# Mutating a nanobody against a YolD-like protein

The target is a YolD-like family protein from Paenibacillus.

Target sequence: MYAVPKPGKKTKSSRPSRDDFELQELAEKLEEAKESNARLNLTVWRMPEQVQGTIDKLDPGTQRVHIQTRFDGMLKVPFIDILSAERVE

Starting nanobody: QVQLVESGGGLVQPRGSLRLSCAASGFTLSDWFVSWYRQAPGKEREMVSTILVLFGVTNYSDSVKGRFTISRDNAKNTVYLHMNSLKPEDTAVYYCNARKRSLNPWGQGTQVTVSS

A model of the two together, with the target as the first chain:
Amino acid sequence: MYAVPKPGKKTKSSRPSRDDFELQELAEKLEEAKESNARLNLTVWRMPEQVQGTIDKLDPGTQRVHIQTRFDGMLKVPFIDILSAERVE
Amino acid sequence: QVQLVESGGGLVQPRGSLRLSCAASGFTLSDWFVSWYRQAPGKEREMVSTILVLFGVTNYSDSVKGRFTISRDNAKNTVYLHMNSLKPEDTAVYYCNARKRSLNPWGQGTQVTVSS
Repeated sequence: MYAVPKPGKKTKSSRPSRDDFELQELAEKLEEAKESNARLNLTVWRMPEQVQGTIDKLDPGTQRVHIQTRFDGMLKVPFIDILSAERVE
Repeated sequence: QVQLVESGGGLVQPRGSLRLSCAASGFTLSDWFVSWYRQAPGKEREMVSTILVLFGVTNYSDSVKGRFTISRDNAKNTVYLHMNSLKPEDTAVYYCNARKRSLNPWGQGTQVTVSS
């Protein structure tokens, strides 16, 4: 019988890959949003819900983006963990 | 005006090391995307390594992963390519490229030759 075994699932998921162009676009979106104090919806790897907030700081020393949220305070998220960012409006 | 200048190329023995520099003048690299490319005779130019300077996010081609390291020194407005465990197939002209929005300057290239 042809019960093809499925490949075993990995015990850990990996972060979705992005090419250099996508990462550059993301960085430019974050810089623009910080400059204009725009509200963003951010999809962050391993977070079940989107993060909504403004960009307080782009920190090259720690490679983190500081997001000021309404209810969860300041989140400091590694840039590479931000999968997407879209303006709320 | 805006200019990228590569330096540090030369002749090196196999398994040797070399550090390339890409210095910018007329603009500041701190929020640019910087790449090293290389072109061997008779081959197409290929990406070697990249860095998103603002966040220090790096990437490497499979052929150099584990042997080359890209880094930045914002105070010197310079990006480096640290090349270790060099092989004859790394012989090429190495080019620095920077990219931001519609701007895409290239350096003149620096020759790296790994002798047998």

Every structure and outcome here reflects a computer model's view of the interface, not a laboratory measurement.

## Round 1

The binder's W32, in CDR1, has no steady target contact, while V57, in CDR2, rests against target F79. What does W32F+V57P do?

The pair ranks lower than the starting design, which is kept. The model cannot place the variant reliably, so there are no new contacts to read. Proline may distort CDR2, or W32 may support CDR1 from within.

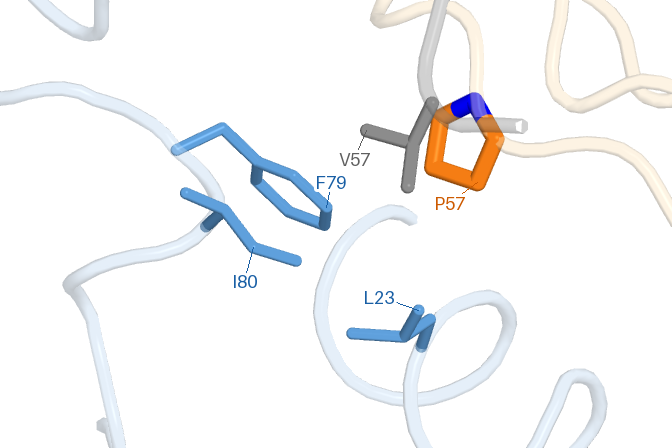
V57P is shown near target L23, F79 and I80, with the old side chain gray, the new one orange and target residues blue. These views use one predicted model apiece and draw its polar contacts as dashes; the text goes by what most predictions agree on, which may be fewer bonds.

## Round 2

The binder's F55, in CDR2, nestles among target A27, L58, Q63, V65 and F79. In CDR3, the backbone of R101 hydrogen-bonds to target E28. How does F55L+R101N fare?

It is strongly disfavored by the calculation and is dropped. No dependable binding arrangement emerges. Leucine may be too small to replace the ring, although R101N could also contribute.

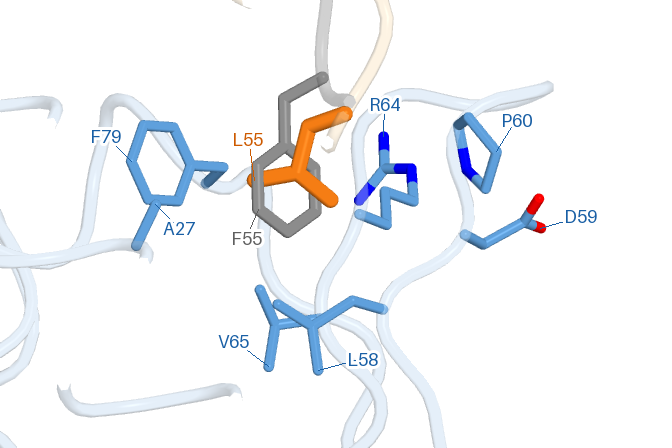
F55L is shown with target residues including A27, L58, V65 and F79.

## Round 3

What if F55N alone puts a small amide where the binder's ring meets target A27, L58, Q63, V65 and F79?

Predicted binding is greatly reduced, so F55 stays. The model finds no convincing complex, and here a single mutation is responsible. This largely hydrophobic patch probably needs a broad nonpolar surface against it.

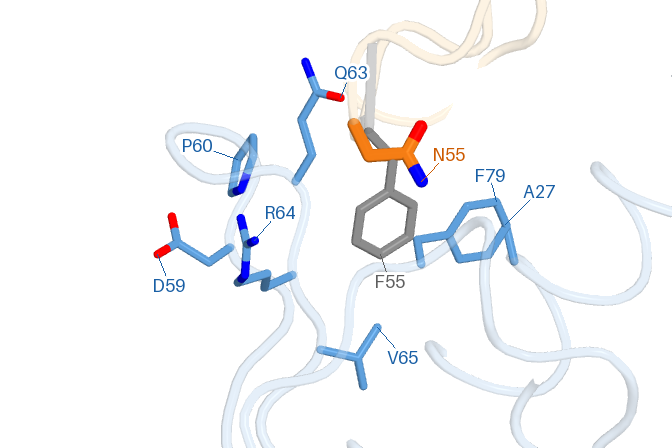
F55N is overlaid on the earlier design's pose, near target A27, Q63, V65 and F79.

## Round 4

F55W+R101K enlarges the binder's ring beside target L58, V65 and F79, and keeps a positive charge at the residue whose backbone bonds to target E28. Does the ranking move?

The pair is predicted to be about neutral and is not adopted. W55 spreads across target L58, D59, P60, Q63, R64, V65 and F79, and its backbone hydrogen-bonds to Q63. K101 only grazes target E28 and E32. A gain and a loss may cancel, or both mutations may matter little.

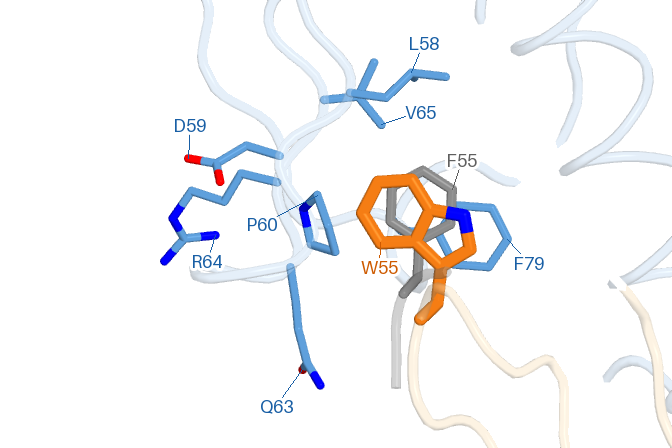
F55W is shown with target L58, D59, P60, Q63, R64, V65 and F79.

## Round 5

The binder's T50, in CDR2, hydrogen-bonds to target D20, and R101 reaches target E28 through its backbone. What follows from T50I+R101K?

By the model, this variant is less likely to bind, and the starting design stands. Its placement is uncertain. Isoleucine has no hydroxyl to offer the aspartate, a plausible cost, though one not separated from that of R101K.

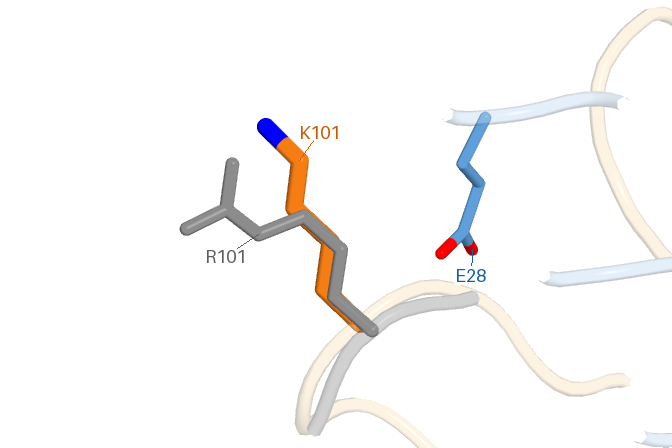
R101K is overlaid on the earlier design's pose, beside target E28.

## Round 6

In the binder's CDR2, L52 lies against target A27 and F79, and V57 also touches that F79. How does the model judge L52F+V57P?

The pair is disfavored and set aside, with no trustworthy structure to inspect. A ring may crowd the space leucine fills, or proline may constrain the loop awkwardly. V57P has now appeared in two lower-ranked pairs, but not alone.

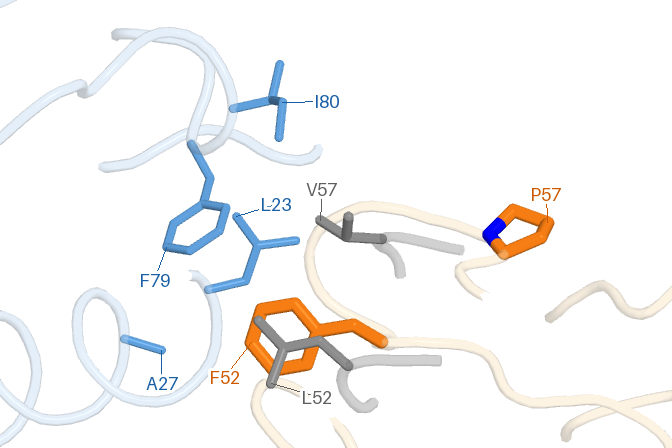
L52F+V57P is shown with target L23, A27, F79 and I80.

## Round 7

The binder's R99, in CDR3, lies against target Q24 and hydrogen-bonds to it through both backbone and side chain. Binder T50 bonds to target D20. What happens when T50L+R99I makes both positions nonpolar?

The variant ranks far lower and is discarded. The model settles on no clear arrangement. Neither new side chain can hydrogen-bond, which may leave polar groups on the target helix without partners.

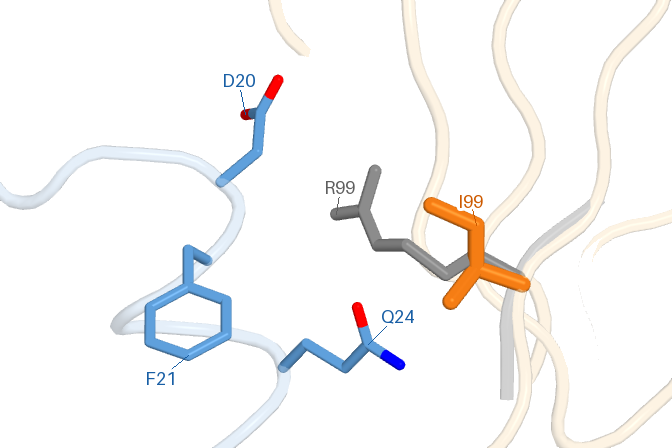
R99I is overlaid on the earlier design's pose, with target D20, F21 and Q24.

## Round 8

The binder's L54, in CDR2, touches L58 on a target strand. What is the effect of the larger side chain in L54W?

The mutation is predicted to be strongly deleterious, so leucine remains. Without a reliable complex, contacts cannot show why. The indole may simply be too bulky to fit beside the binder's F55.

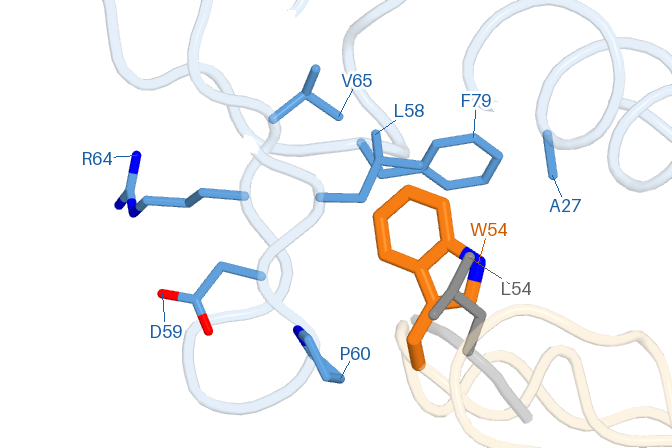
L54W is shown with target residues including L58, P60, V65 and F79.

## Round 9

The binder's D31, in CDR1, sits close to the similarly charged target E31. In CDR3, K100 only brushes target Q24 and E28. Where does D31N+K100H rank?

It ranks higher and becomes the best design so far. N31 lies against target E31 and hydrogen-bonds to it, while H100 lightly touches target E28 and E31. Binder L54 gains contact with target P60, and binder R99 loses its backbone bond to target Q24. Replacing charge repulsion with a hydrogen bond is a likely explanation, though the share due to K100H is unknown.

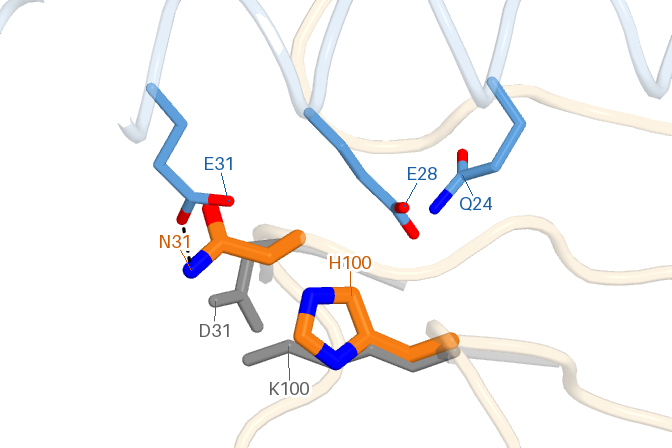
D31N+K100H is shown with target Q24, E28 and E31.

## Round 10

The binder's L52 contacts target A27 and F79, while R99 now only skims target F21 and Q24. What comes of making both binder residues aromatic with L52F+R99W?

Predicted binding falls sharply against the best design so far, and neither mutation is kept. The model cannot position the variant with confidence. Either ring might crowd the target helix, and crowding by F52 would also fit round 6.

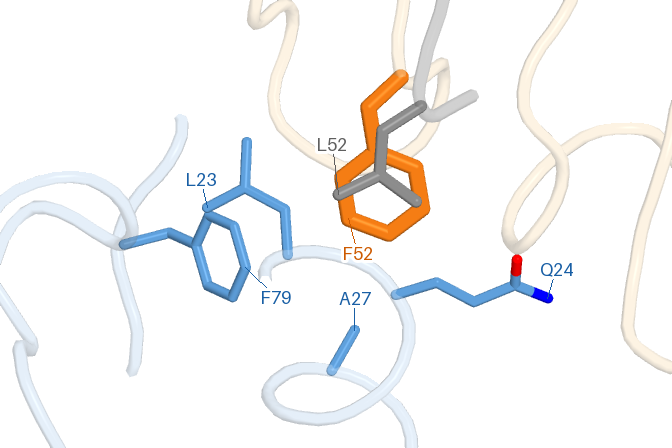
L52F is shown with target L23, Q24, A27 and F79.

## Round 11

In CDR1, the binder's F33 leans on D20 and Q24 of the target helix. How does the smaller side chain of F33L perform?

The calculation strongly favors it, and it joins the best design so far. L33 keeps those contacts and adds target F21. Binder N31 gains a hydrogen bond to the backbone of target A27, while binder L52 trades contact with target A27 for D20. Leucine probably lets the helix seat more snugly than the rigid ring does.

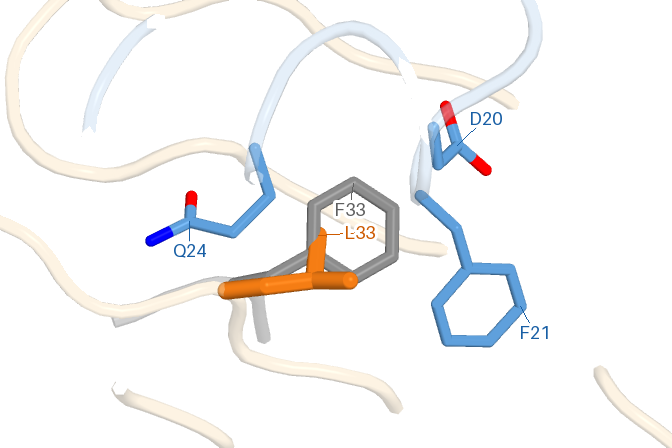
F33L is shown with target D20, F21 and Q24.

## Round 12

The binder's T50 both touches and hydrogen-bonds to target D20. What if T50K offers that aspartate a positive charge?

The variant is much less likely to bind, by the model, so threonine stays. K50 does form a salt bridge with D20. However, binder L52 loses target D20, binder N31 loses its backbone bond to target Q24, and binder R101 loses a salt bridge to target E32. Despite some gains elsewhere, the long lysine seems to disturb a fit that suits a short polar residue.

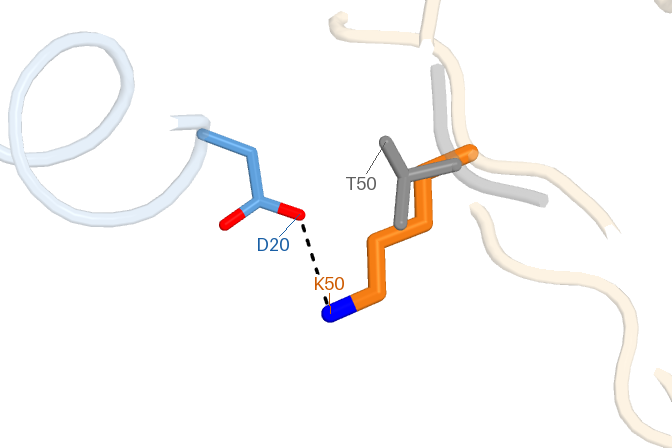
T50K is shown beside target D20.

## Round 13

The binder's N31 hydrogen-bonds with target Q24, A27 and E31, and its L54 rests on target L58 and P60. What does N31K+L54I bring?

Predicted binding is reduced, and the pair is left behind. K31 keeps the backbone bond to target Q24 and forms a salt bridge with E31, but loses A27. I54 reaches target L58 but not P60, and binder L52 loses target D20. The new charge pair apparently fails to repay the lost fit, though either mutation could be responsible.

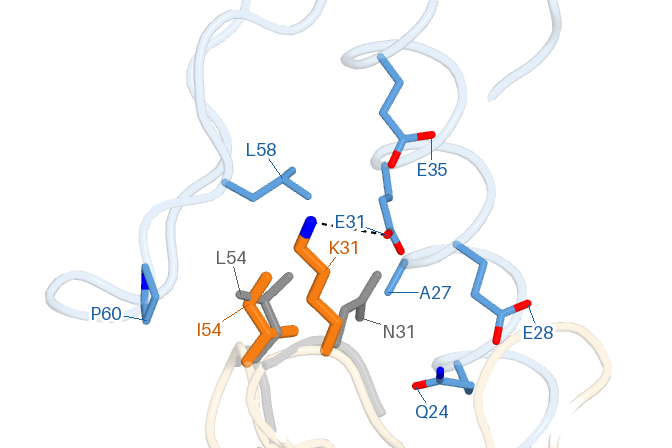
N31K+L54I is shown with target residues including Q24, A27, E31, L58 and P60.

## Round 14

The binder's L33 meets target D20, F21 and Q24. L33I keeps its size and moves the branch point toward the backbone. Does the model distinguish them?

Isoleucine ranks far lower, so leucine is retained. I33 touches target D20 and Q24 but misses F21. Binder N31 loses its bond to target A27 and binder L52 loses target D20, reversing gains from round 11. Shape appears to matter here beyond hydrophobicity.

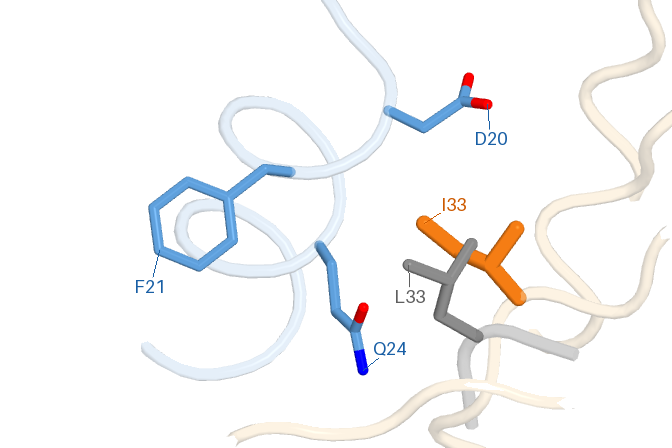
L33I is shown with target D20, F21 and Q24.

## Round 15

The binder's R101 now forms salt bridges with target E31, E32 and E35, besides its backbone bond to target E28. What happens when R101G removes the side chain?

Predicted binding is essentially unchanged, and the best design so far keeps arginine. G101 preserves the backbone bond, while the salt bridges vanish and binder L54 loses target P60. Those bridges may be worth little because water competes for charged groups at a protein's surface.

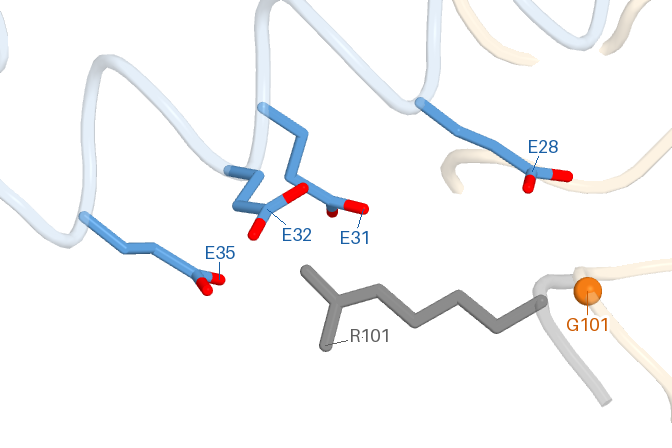
R101G is shown with target E28, E31, E32 and E35.

## Round 16

The binder's F55 contacts target L58, Q63, V65 and F79, with a backbone hydrogen bond to Q63. Binder V57 also touches target F79. How does F55W+V57L compare?

The pair is predicted to be beneficial and is carried forward. W55 keeps the old contacts and extends to target D59, P60 and R64. L57 stays on target F79, while binder L52 loses target Q24. Wider coverage may help, but F55W is part of a neutral pair in round 4, so V57L or the changed background could matter too.

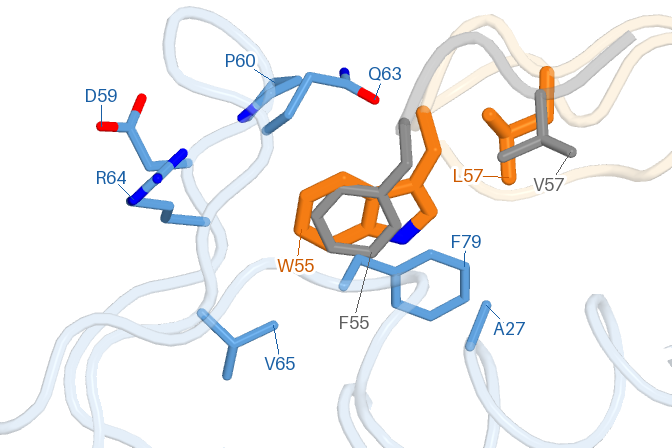
F55W+V57L is shown with target residues including D59, P60, Q63, R64 and F79.

## Round 17

The binder's L33 lies against target D20, F21 and Q24, and its R99 also rests on target F21. What is the result of L33F+R99I?

The calculation strongly disfavors the pair, and the best design so far stands. F33 touches only target D20 and Q24, and I99 merely grazes target Q24 and E28, so neither reaches F21. Binder N31 again loses its bond to target A27. Round 11 suggests that restoring phenylalanine is costly, though R99I may add to the loss.

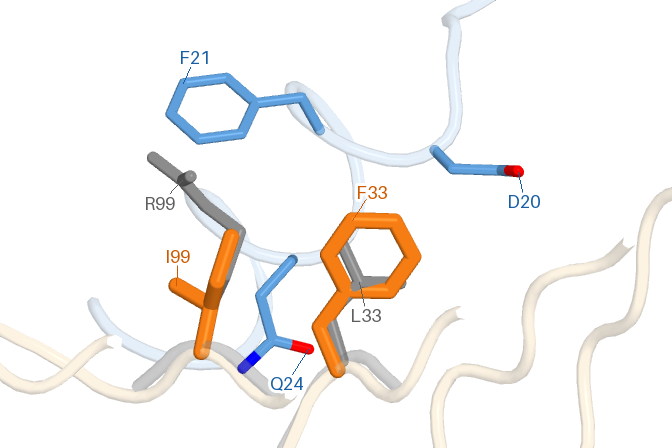
L33F+R99I is shown with target D20, F21 and Q24.

## What the predictions favor

The overall best design carries D31N+F33L+F55W+V57L+K100H. It ranks far higher than the start, and its interface is modelled with confidence.

Final sequence: QVQLVESGGGLVQPRGSLRLSCAASGFTLSNWLVSWYRQAPGKEREMVSTILVLWGLTNYSDSVKGRFTISRDNAKNTVYLHMNSLKPEDTAVYYCNARHRSLNPWGQGTQVTVSS

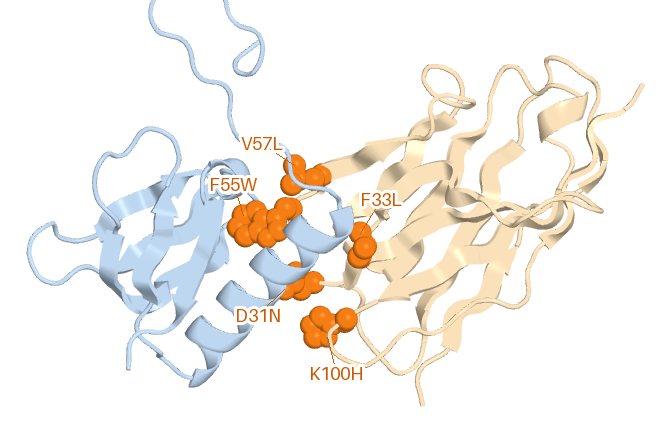
The whole final complex is shown with the target pale blue, the binder pale orange and side chains that differ from the start as orange spheres.

Along the target helix, the predictions favor a close fit. The clearest preference is leucine at binder position 33, reaching target F21 where phenylalanine and isoleucine do not. Short, polar T50 suits target D20. Neutral N31, introduced together with H100, offers hydrogen bonds to target A27 and E31. At binder position 101, the backbone bonds to target E28 and the side chain seems dispensable.

Against target L58, V65 and F79, the model prefers a large aromatic residue at binder position 55, with tryptophan alongside L57 ranking highest. Leucines at binder positions 52 and 54 complete the nonpolar surface.

The calculations argue against a small polar residue at binder position 55, tryptophan at 54 and lysine at 50. With less certainty, since they occur only in pairs, they also disfavor phenylalanine at 52, proline at 57 and nonpolar replacements at 50 or 99. Although this site is acidic, the predictions favor matching its shape and hydrogen bonds over adding salt bridges.